Client: A tyrosine sits in a loop beside the helices of my target site. The target is an ECF-subfamily RNA polymerase sigma-70 factor from a Clostridiales bacterium: MTNQAFTEAVIRMTPTLYRIARGQLLIEADQQDAVQEAIRRSWEKRNSLKNERYLQTWVIRILLNVCHDIQRHGKREFPIEELPEQQQEAPDYIDLRDALFRLQEKERVPVILHYVEGYDVKHVAEILKIPVNSVKTRLMRARAHLRDILNEEALEDNETK

My starting minibinder has 63 residues: ETIMDQLIKLGAQAKESNSEEAKRIFRKAARKFFSDDSDEEKTIKLIERLKKLLKELKEERKQ

The predicted pose of the binder on its target:
Amino acid sequence: MTNQAFTEAVIRMTPTLYRIARGQLLIEADQQDAVQEAIRRSWEKRNSLKNERYLQTWVIRILLNVCHDIQRHGKREFPIEELPEQQQEAPDYIDLRDALFRLQEKERVPVILHYVEGYDVKHVAEILKIPVNSVKTRLMRARAHLRDILNEEALEDNETK
Amino acid sequence: ETIMDQLIKLGAQAKESNSEEAKRIFRKAARKFFSDDSDEEKTIKLIERLKKLLKELKEERKQ
């Protein structure tokens, strides 16, 4: 694959990379940093890609690793005590984006890839390098957790049938 | 656009609206979508109710 063909292909997938990063990282600056870093790592390692048909899967996997790294360093350079008195109050309303960020990463990633980006279970398994049955199990658990998170009935009278 | 995409967007719009009815409809749609007996047709119906309400609320604000 030529350097020009590689660059053009990565540019074409950039919107997908931002949508995935937006699903993994709350802060837009972190999303931008993740996409830029994933592109940089992809370029640096481009000669490691043996089959061009896997380029998108390979770049997405790099992006997910970058997002994981950012989440592990999730305090950035700011002291934690400057950010959040916000977590002292339970919110009356939780939207779906907030609920997704309450999931563990191993459940959130399959949800974003499958339900938001539209990859079928087989392609999600290829991206994550895990068995198809593991993807199915993670999606099942994610759905149950999302249902529980969104079903805070004690905070709302919503038992209409 | 997937049902999940719509729920994410509409959930955020319901939050910005400050409408308790919009928030309640969103929760019903999301719960139906993620339930063990998920009903895509009912989920879409709730999504359309929510879209209509949010559009009406936005138009009221322009007055």
């Amino acid at each position: 694959m030529t350097n020009q063909a590689f660059t053009e292909a990565v540019i074409r997938m950039t919107p997908t990379l931002y949508r995935i990063a937006r699903g993994q990282l709350l802060i837009e600056a972190d999303q931008q940093d993740a996409v830029q870093e994933a592109i940089r790592r992809s370029w640096e390692k481009r000669n490691s890609l043996k089959n061009e048909r896997y380029l998108q899967t390979w770049v997405i996997r790099i992006l997910l690793n970058v997002c994981h790294d950012i989440q592990r360093h999730g305090k950035r350079e700011f002291p934690i005590e400057e950010l959040p008195e916000q977590q002292q109050e339970a919110p009356d309303y939780i939207d779906l984006r907030d609920a997704l960020f309450r999931l563990q990463e191993k459940e959130r990633v399959p949800v974003i890839l499958h339900y938001v980006e539209g990859y079928d279970v087989k392609h999600v398994a290829e991206i994550l390098k895990i068995p198809v049955n593991s993807v199915k199990t993670r999606l099942m658990r994610a759905r149950a957790h999302l249902r529980d998170i969104l079903n805070e009935e004690a905070l709302e009278d919503n038992e209409t049938k | 656009e997937t049902i999940m995409d719509q729920l994410i967007k509409l959930g955020a719009q319901a939050k910005e609206s400050n409408s308790e009815e919009a928030k309640r409809i969103f929760r019903k749609a999301a719960r139906k979508f993620f339930s063990d007996d998920s009903d895509e047709e009912k989920t879409i119906k709730l999504i359309e109710r929510l879209k209509k309400l949010l559009k009406e609320l936005k138009e009221e604000r322009k007055q």

How do they meet?

Consultant: Every structure and outcome here is a computed prediction, and none is a laboratory measurement. That target tyrosine, Tyr93, meets binder Gly11, Lys15, Lys23 and Phe26. The binder's first helix covers target Leu96 and Leu100, while its second reaches toward target Arg147. All swaps are in the binder, each made on the best design so far, the template.

Client: How do p.Ile8Val and p.Phe34Leu together alter recognition of the target?

Consultant: Predicted recognition improves, and both enter the template. The shorter Val8 keeps target Leu96 but gives up Leu100. Leu34, ending the second helix, trades target Leu96 and Leu150 for Arg143 while retaining Leu146 and Arg147. Nearby, binder Asp36 gains a salt bridge to Arg143. Neither swap can be credited alone.

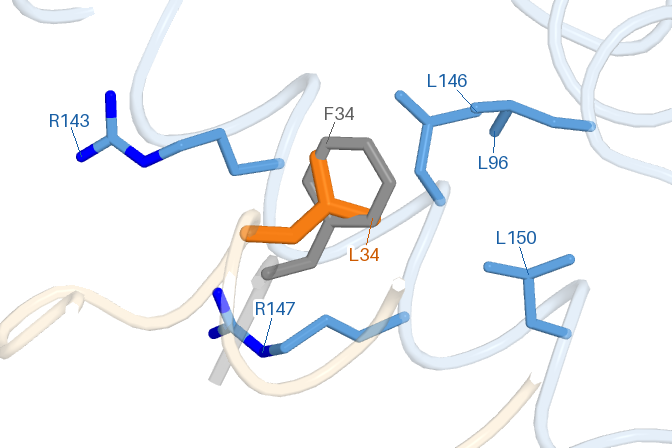
The p.Phe34Leu swap, old side chain gray and new orange, with target Leu96, Arg143, Leu146, Arg147 and Leu150 in blue. Here and below, any dashes link polar atoms that lie close in one sampled model; a bond that most other predictions lack is treated as absent in the text.

Client: Is binding better after p.Val8His, or not?

Consultant: Not. It's predicted to be far worse, so Val8 stays. Valine rests against target Leu96, whereas the histidine variant has no reliable placement. A bulkier, polar ring probably suits that greasy surface poorly.

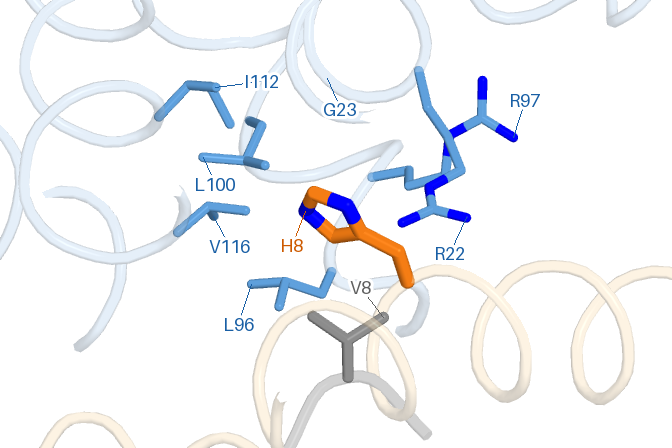
The p.Val8His swap with target Leu96, Arg97, Leu100 and Val116.

Client: Does p.Lys15Leu make this a better binder?

Consultant: No, a much worse one in the prediction, and it is dropped. Lys15, on the first helix, lies against target Tyr93 and pairs with Asp98. With leucine, no convincing complex emerges, which suggests that the positive charge matters.

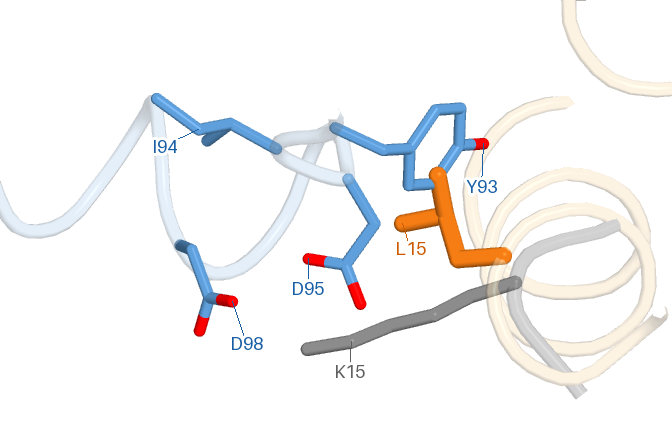
The p.Lys15Leu variant laid onto the earlier pose, with target Tyr93, Asp95 and Asp98.

Client: Should p.Leu34Glu be considered a gain-of-binding variant?

Consultant: No, it is expected to lose binding heavily, so Leu34 remains. Leucine nestles against target Leu146, Arg143 and Arg147, but glutamate leaves the binder without a dependable pose. Despite those arginines, the spot seems to want a nonpolar group, since arginine also offers a hydrocarbon stem.

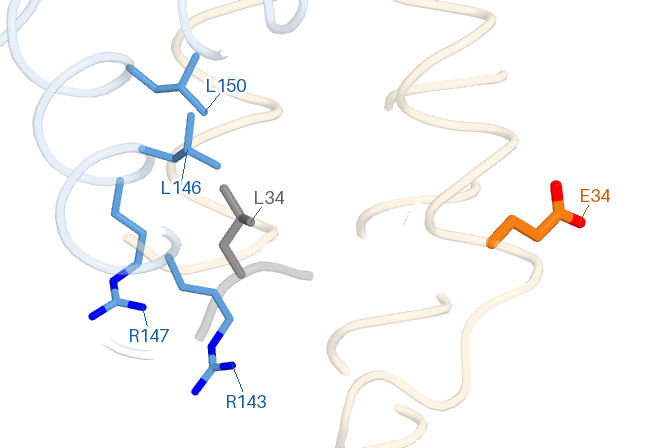
The p.Leu34Glu variant overlaid on the earlier pose, with target Arg143, Leu146 and Arg147.

Client: Tell me plainly whether p.Lys15Arg helps or harms binding.

Consultant: It helps predicted binding and joins the template. Arg15 keeps target Tyr93 and Asp98 and adds a salt bridge to Asp95. Its broad charged tip plausibly spans the two aspartates better than lysine can. Binder Arg27 also comes to rest on target Ala154.

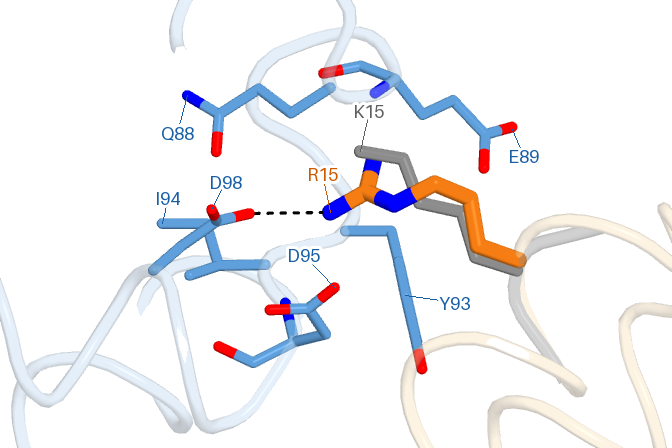
The p.Lys15Arg swap with target Tyr93, Asp95 and Asp98.

Client: Is the p.Leu34Tyr variant going to bind the target worse?

Consultant: Yes, far worse as modelled, and the template keeps leucine. Its fit against target Arg143, Leu146 and Arg147 gives way to an uncertain pose. The starting design accommodates phenylalanine here, so I suspect tyrosine's added hydroxyl more than its ring.

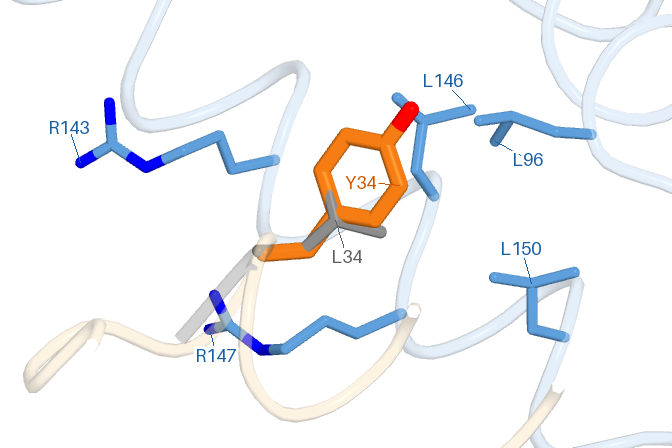
The p.Leu34Tyr variant laid onto the earlier pose, with target Leu96, Arg143, Leu146 and Arg147.

Client: How do p.Thr2Leu, p.Arg15His, p.Phe26His and p.Arg27Ile together alter recognition?

Consultant: Computed recognition worsens sharply, and none is kept. In the template, Thr2 hydrogen-bonds to the backbone of target Tyr115, Arg15 bridges the aspartates, Phe26 covers target Tyr93, Asp95 and Leu96, and Arg27 touches target Ala154. The variant cannot be placed reliably, and the blame cannot be divided.

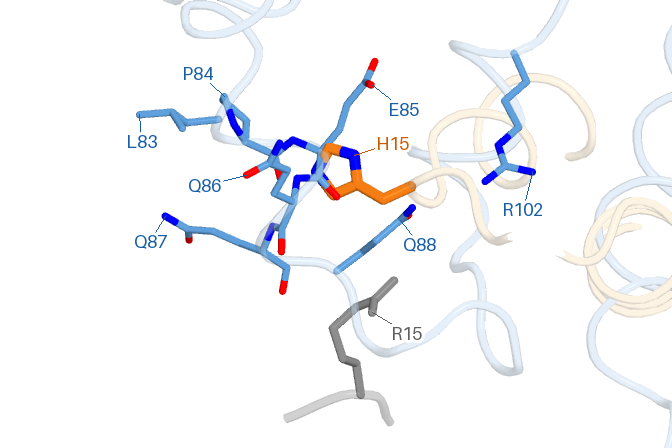
The p.Arg15His swap overlaid on the earlier pose, with target Glu85, Gln86, Gln87 and Gln88.

Client: Is binding better after p.Arg15Phe, or not?

Consultant: Not. Predicted binding is much worse, so Arg15 stays. No trustworthy pose appears. A phenyl ring could in principle stack on target Tyr93, but it cannot replace the salt bridges to Asp95 and Asp98. As with leucine, the missing charge is the likely problem.

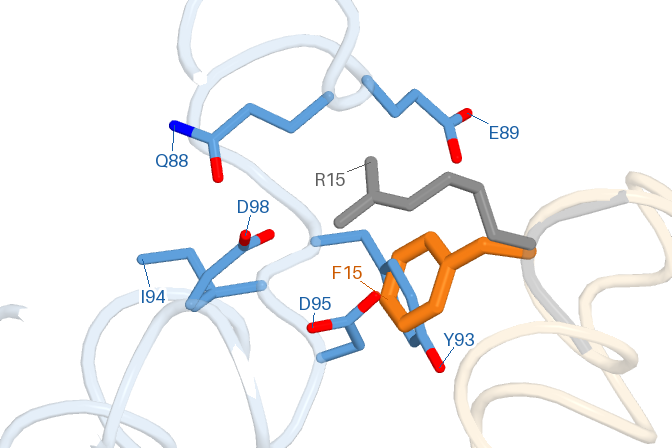
The p.Arg15Phe variant laid onto the earlier pose, with target Tyr93, Asp95 and Asp98.

Client: Does p.Arg31Asn make this a better binder?

Consultant: Yes, it is predicted to, and the template takes it. Arg31, on the second helix, leans on target Asn151 and hydrogen-bonds to the backbone of Arg147. Asn31 instead hydrogen-bonds to Asn151. A short, neutral amide may reach that partner with less flexibility to surrender.

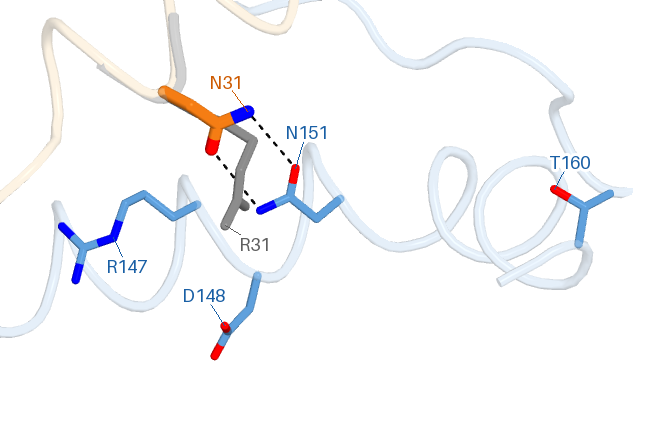
The p.Arg31Asn swap with target Arg147, Asp148 and Asn151.

Client: Should p.Lys23Tyr be considered a gain-of-binding variant?

Consultant: No, it loses binding in the model, so Lys23 remains on the second helix. Tyr23 still touches target Tyr93 and adds packing and a backbone hydrogen bond with Ile94. However, binder Gly11 and Phe26 both lose their hold on Tyr93, which may outweigh the additions.

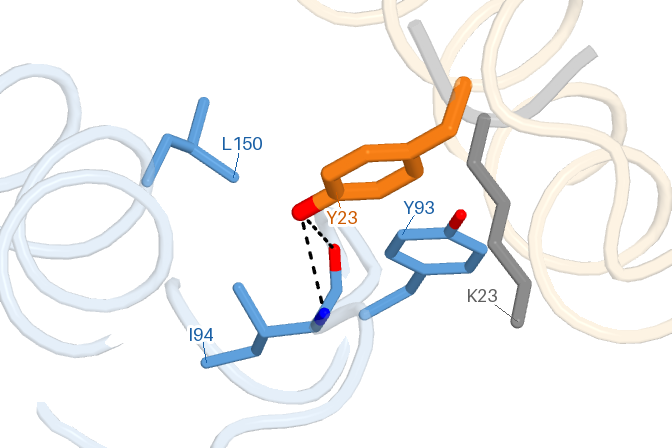
The p.Lys23Tyr swap with target Tyr93, Ile94 and Leu150.

Client: Tell me plainly whether p.Phe26Tyr with p.Asp36Ala helps or harms binding.

Consultant: The pair harms predicted binding and is set aside. Tyr26 keeps target Tyr93 and Asp95 but exchanges packing against Leu96 for a hydrogen bond to its backbone. Ala36, in a binder loop, loses the salt bridge to target Arg143. Either loss could be responsible.

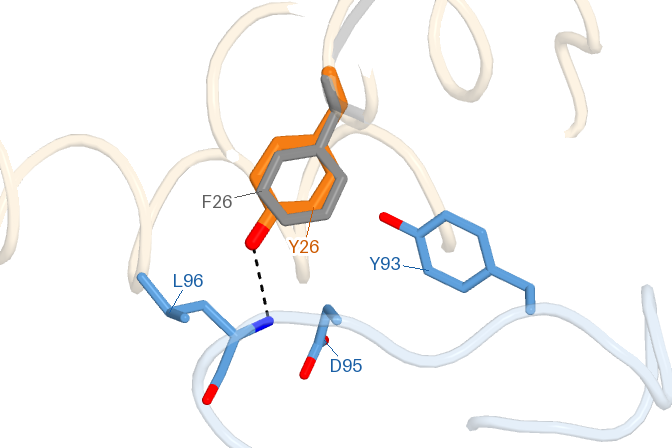
The p.Phe26Tyr swap, with the old binder laid onto the new pose beside target Tyr93, Asp95 and Leu96.

Client: Is the p.Thr2Ser variant going to bind worse?

Consultant: No, it is expected to bind about equally, and the template is unchanged. In the binder's opening loop, serine makes the same hydrogen bond to the backbone of target Tyr115, so threonine's methyl group appears dispensable.

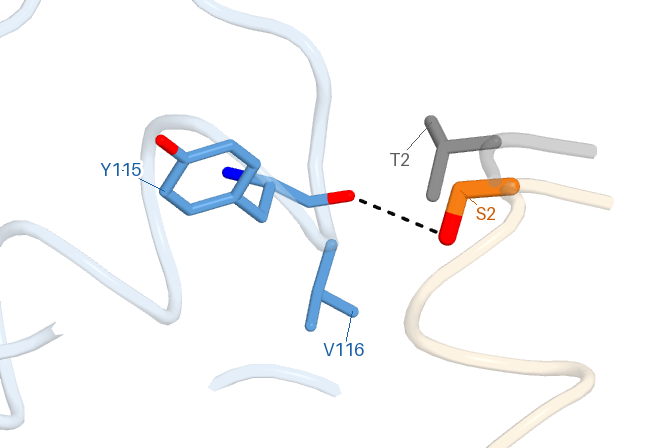
The p.Thr2Ser swap with target Tyr115 and Val116.

Client: How does p.Phe26Val alter the way the binder recognises the target?

Consultant: Modelled recognition worsens greatly, so Phe26 stays. Its ring reaches from the second helix across target Tyr93, Asp95 and Leu96, whereas valine only grazes Tyr93. Binder Gly11 also loses its hydrogen bond to that tyrosine. Valine is probably too small to fill the space.

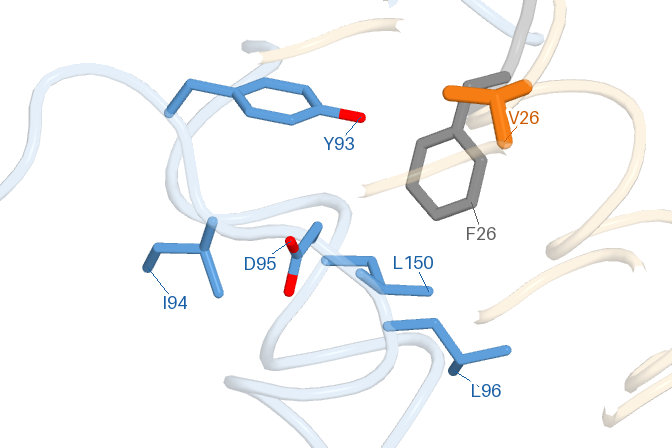
The p.Phe26Val swap with target Tyr93, Asp95 and Leu96.

Client: Is binding better after p.Thr2Tyr, p.Gly11Met, p.Arg15Ala and p.Asp36Gln, or not?

Consultant: Not. It's far worse by prediction, and all are discarded. The original residues supply hydrogen bonds to target Tyr115 and Tyr93 and salt bridges to Asp95, Asp98 and Arg143. The variant finds no credible arrangement. Lost charges or crowding by Met11 could contribute, but this trial cannot separate them.

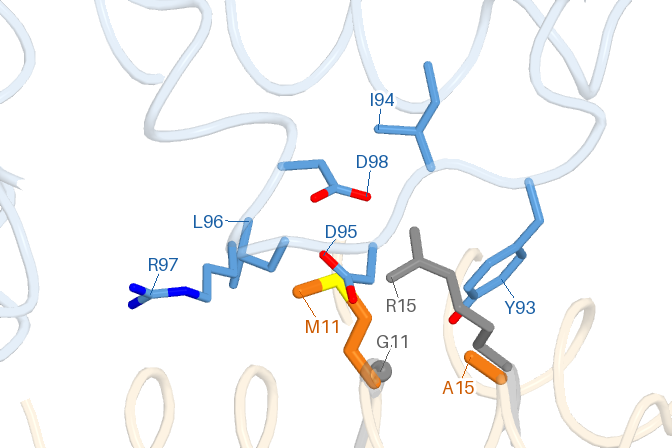
The p.Arg15Ala and p.Gly11Met swaps overlaid on the earlier pose, with target Tyr93, Asp95, Leu96 and Asp98.

Client: Do p.Thr2Ser, p.Val8Ile, p.Glu20Pro and p.Ile44Leu make this a better binder?

Consultant: Yes, the prediction says they do, and all enter the template. Ser2 keeps its bond to target Tyr115 and adds packing and a backbone hydrogen bond with Val116. Ile8 regains target Leu100 alongside Leu96. Binder positions 20 and 44, in the second and third helices, have no lasting target contact before or after, so any effect there is presumably indirect. Fuller coverage of the nonpolar patch may help, but no single swap earns the credit.

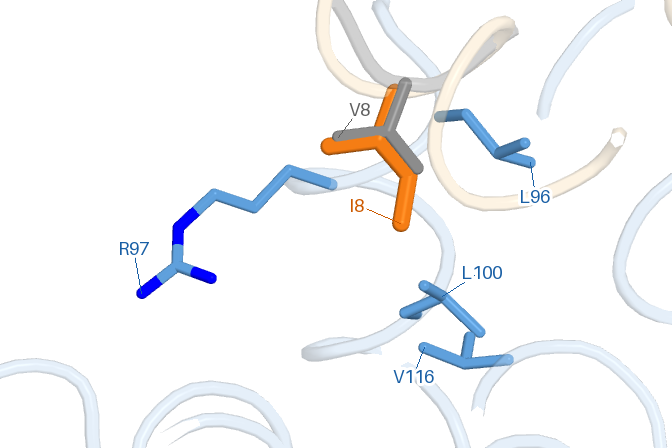
The p.Val8Ile swap with target Leu96, Arg97, Leu100 and Val116.

Client: Should p.Arg15Lys with p.Lys23Tyr be considered a gain-of-binding variant?

Consultant: No, the computed effect is about neutral, and the template stands. Lys15 still touches target Tyr93 and pairs with Asp98, but merely rests against Asp95. Tyr23 again engages target Ile94 while binder Gly11 and Phe26 release Tyr93. Each of these residues fares worse than its alternative in earlier templates, and the contacts don't explain why the pair is tolerated here.

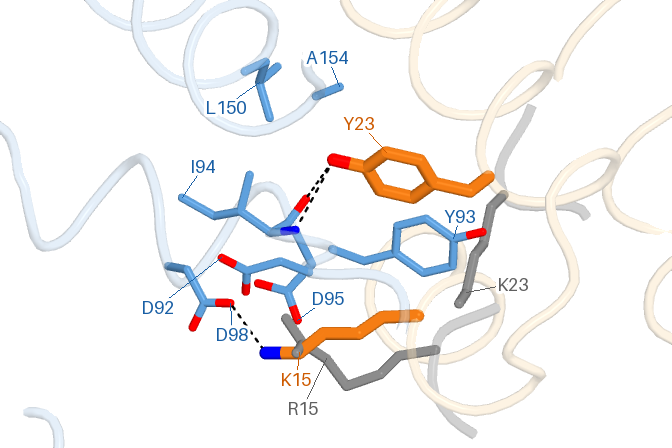
The p.Arg15Lys and p.Lys23Tyr swaps with target Tyr93, Ile94, Asp95 and Asp98.

Client: Which design comes out best overall?

Consultant: The one carrying p.Thr2Ser, p.Lys15Arg, p.Glu20Pro, p.Arg31Asn, p.Phe34Leu and p.Ile44Leu, with position 8 back at isoleucine. It is predicted to be far better than the start, with a confidently modelled interface. Its sequence is: ESIMDQLIKLGAQARESNSPEAKRIFRKAANKFLSDDSDEEKTLKLIERLKKLLKELKEERKQ

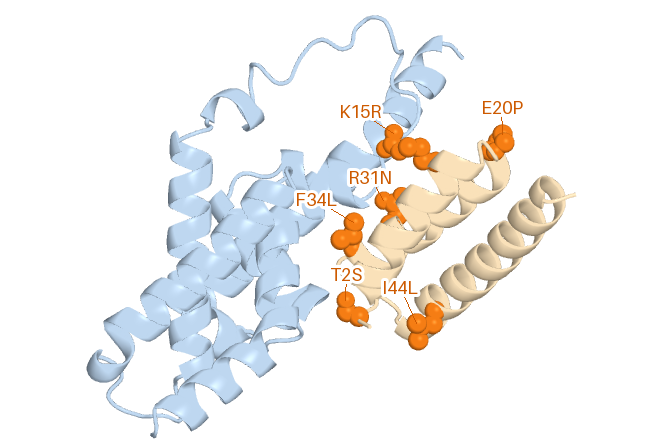
The whole final complex, target pale blue and binder pale orange, with side chains that differ from the start as orange spheres.

Client: So what does this target want from a binder?

Consultant: Around target Tyr93, the predictions favor a large nonpolar ring at binder position 26, a backbone hydrogen bond from Gly11, and a positive residue at 15 facing target Asp95 and Asp98. Arginine beats lysine there when compared alone.

On target Leu96 and Leu100, they favor a branched nonpolar residue at binder position 8, with Met4 alongside. Against target Arg143, Leu146 and Arg147, they favor leucine at 34. Polar binder residues line the edges: Asn31 for target Asn151, Asp36 for target Arg143, and serine or threonine at 2 for the backbone of target Tyr115.

The predictions argue against histidine at binder position 8, uncharged hydrophobic residues at 15, shrinking 26 to valine, and glutamate or tyrosine at 34. They also suggest caution with new contacts that loosen the existing hold on target Tyr93.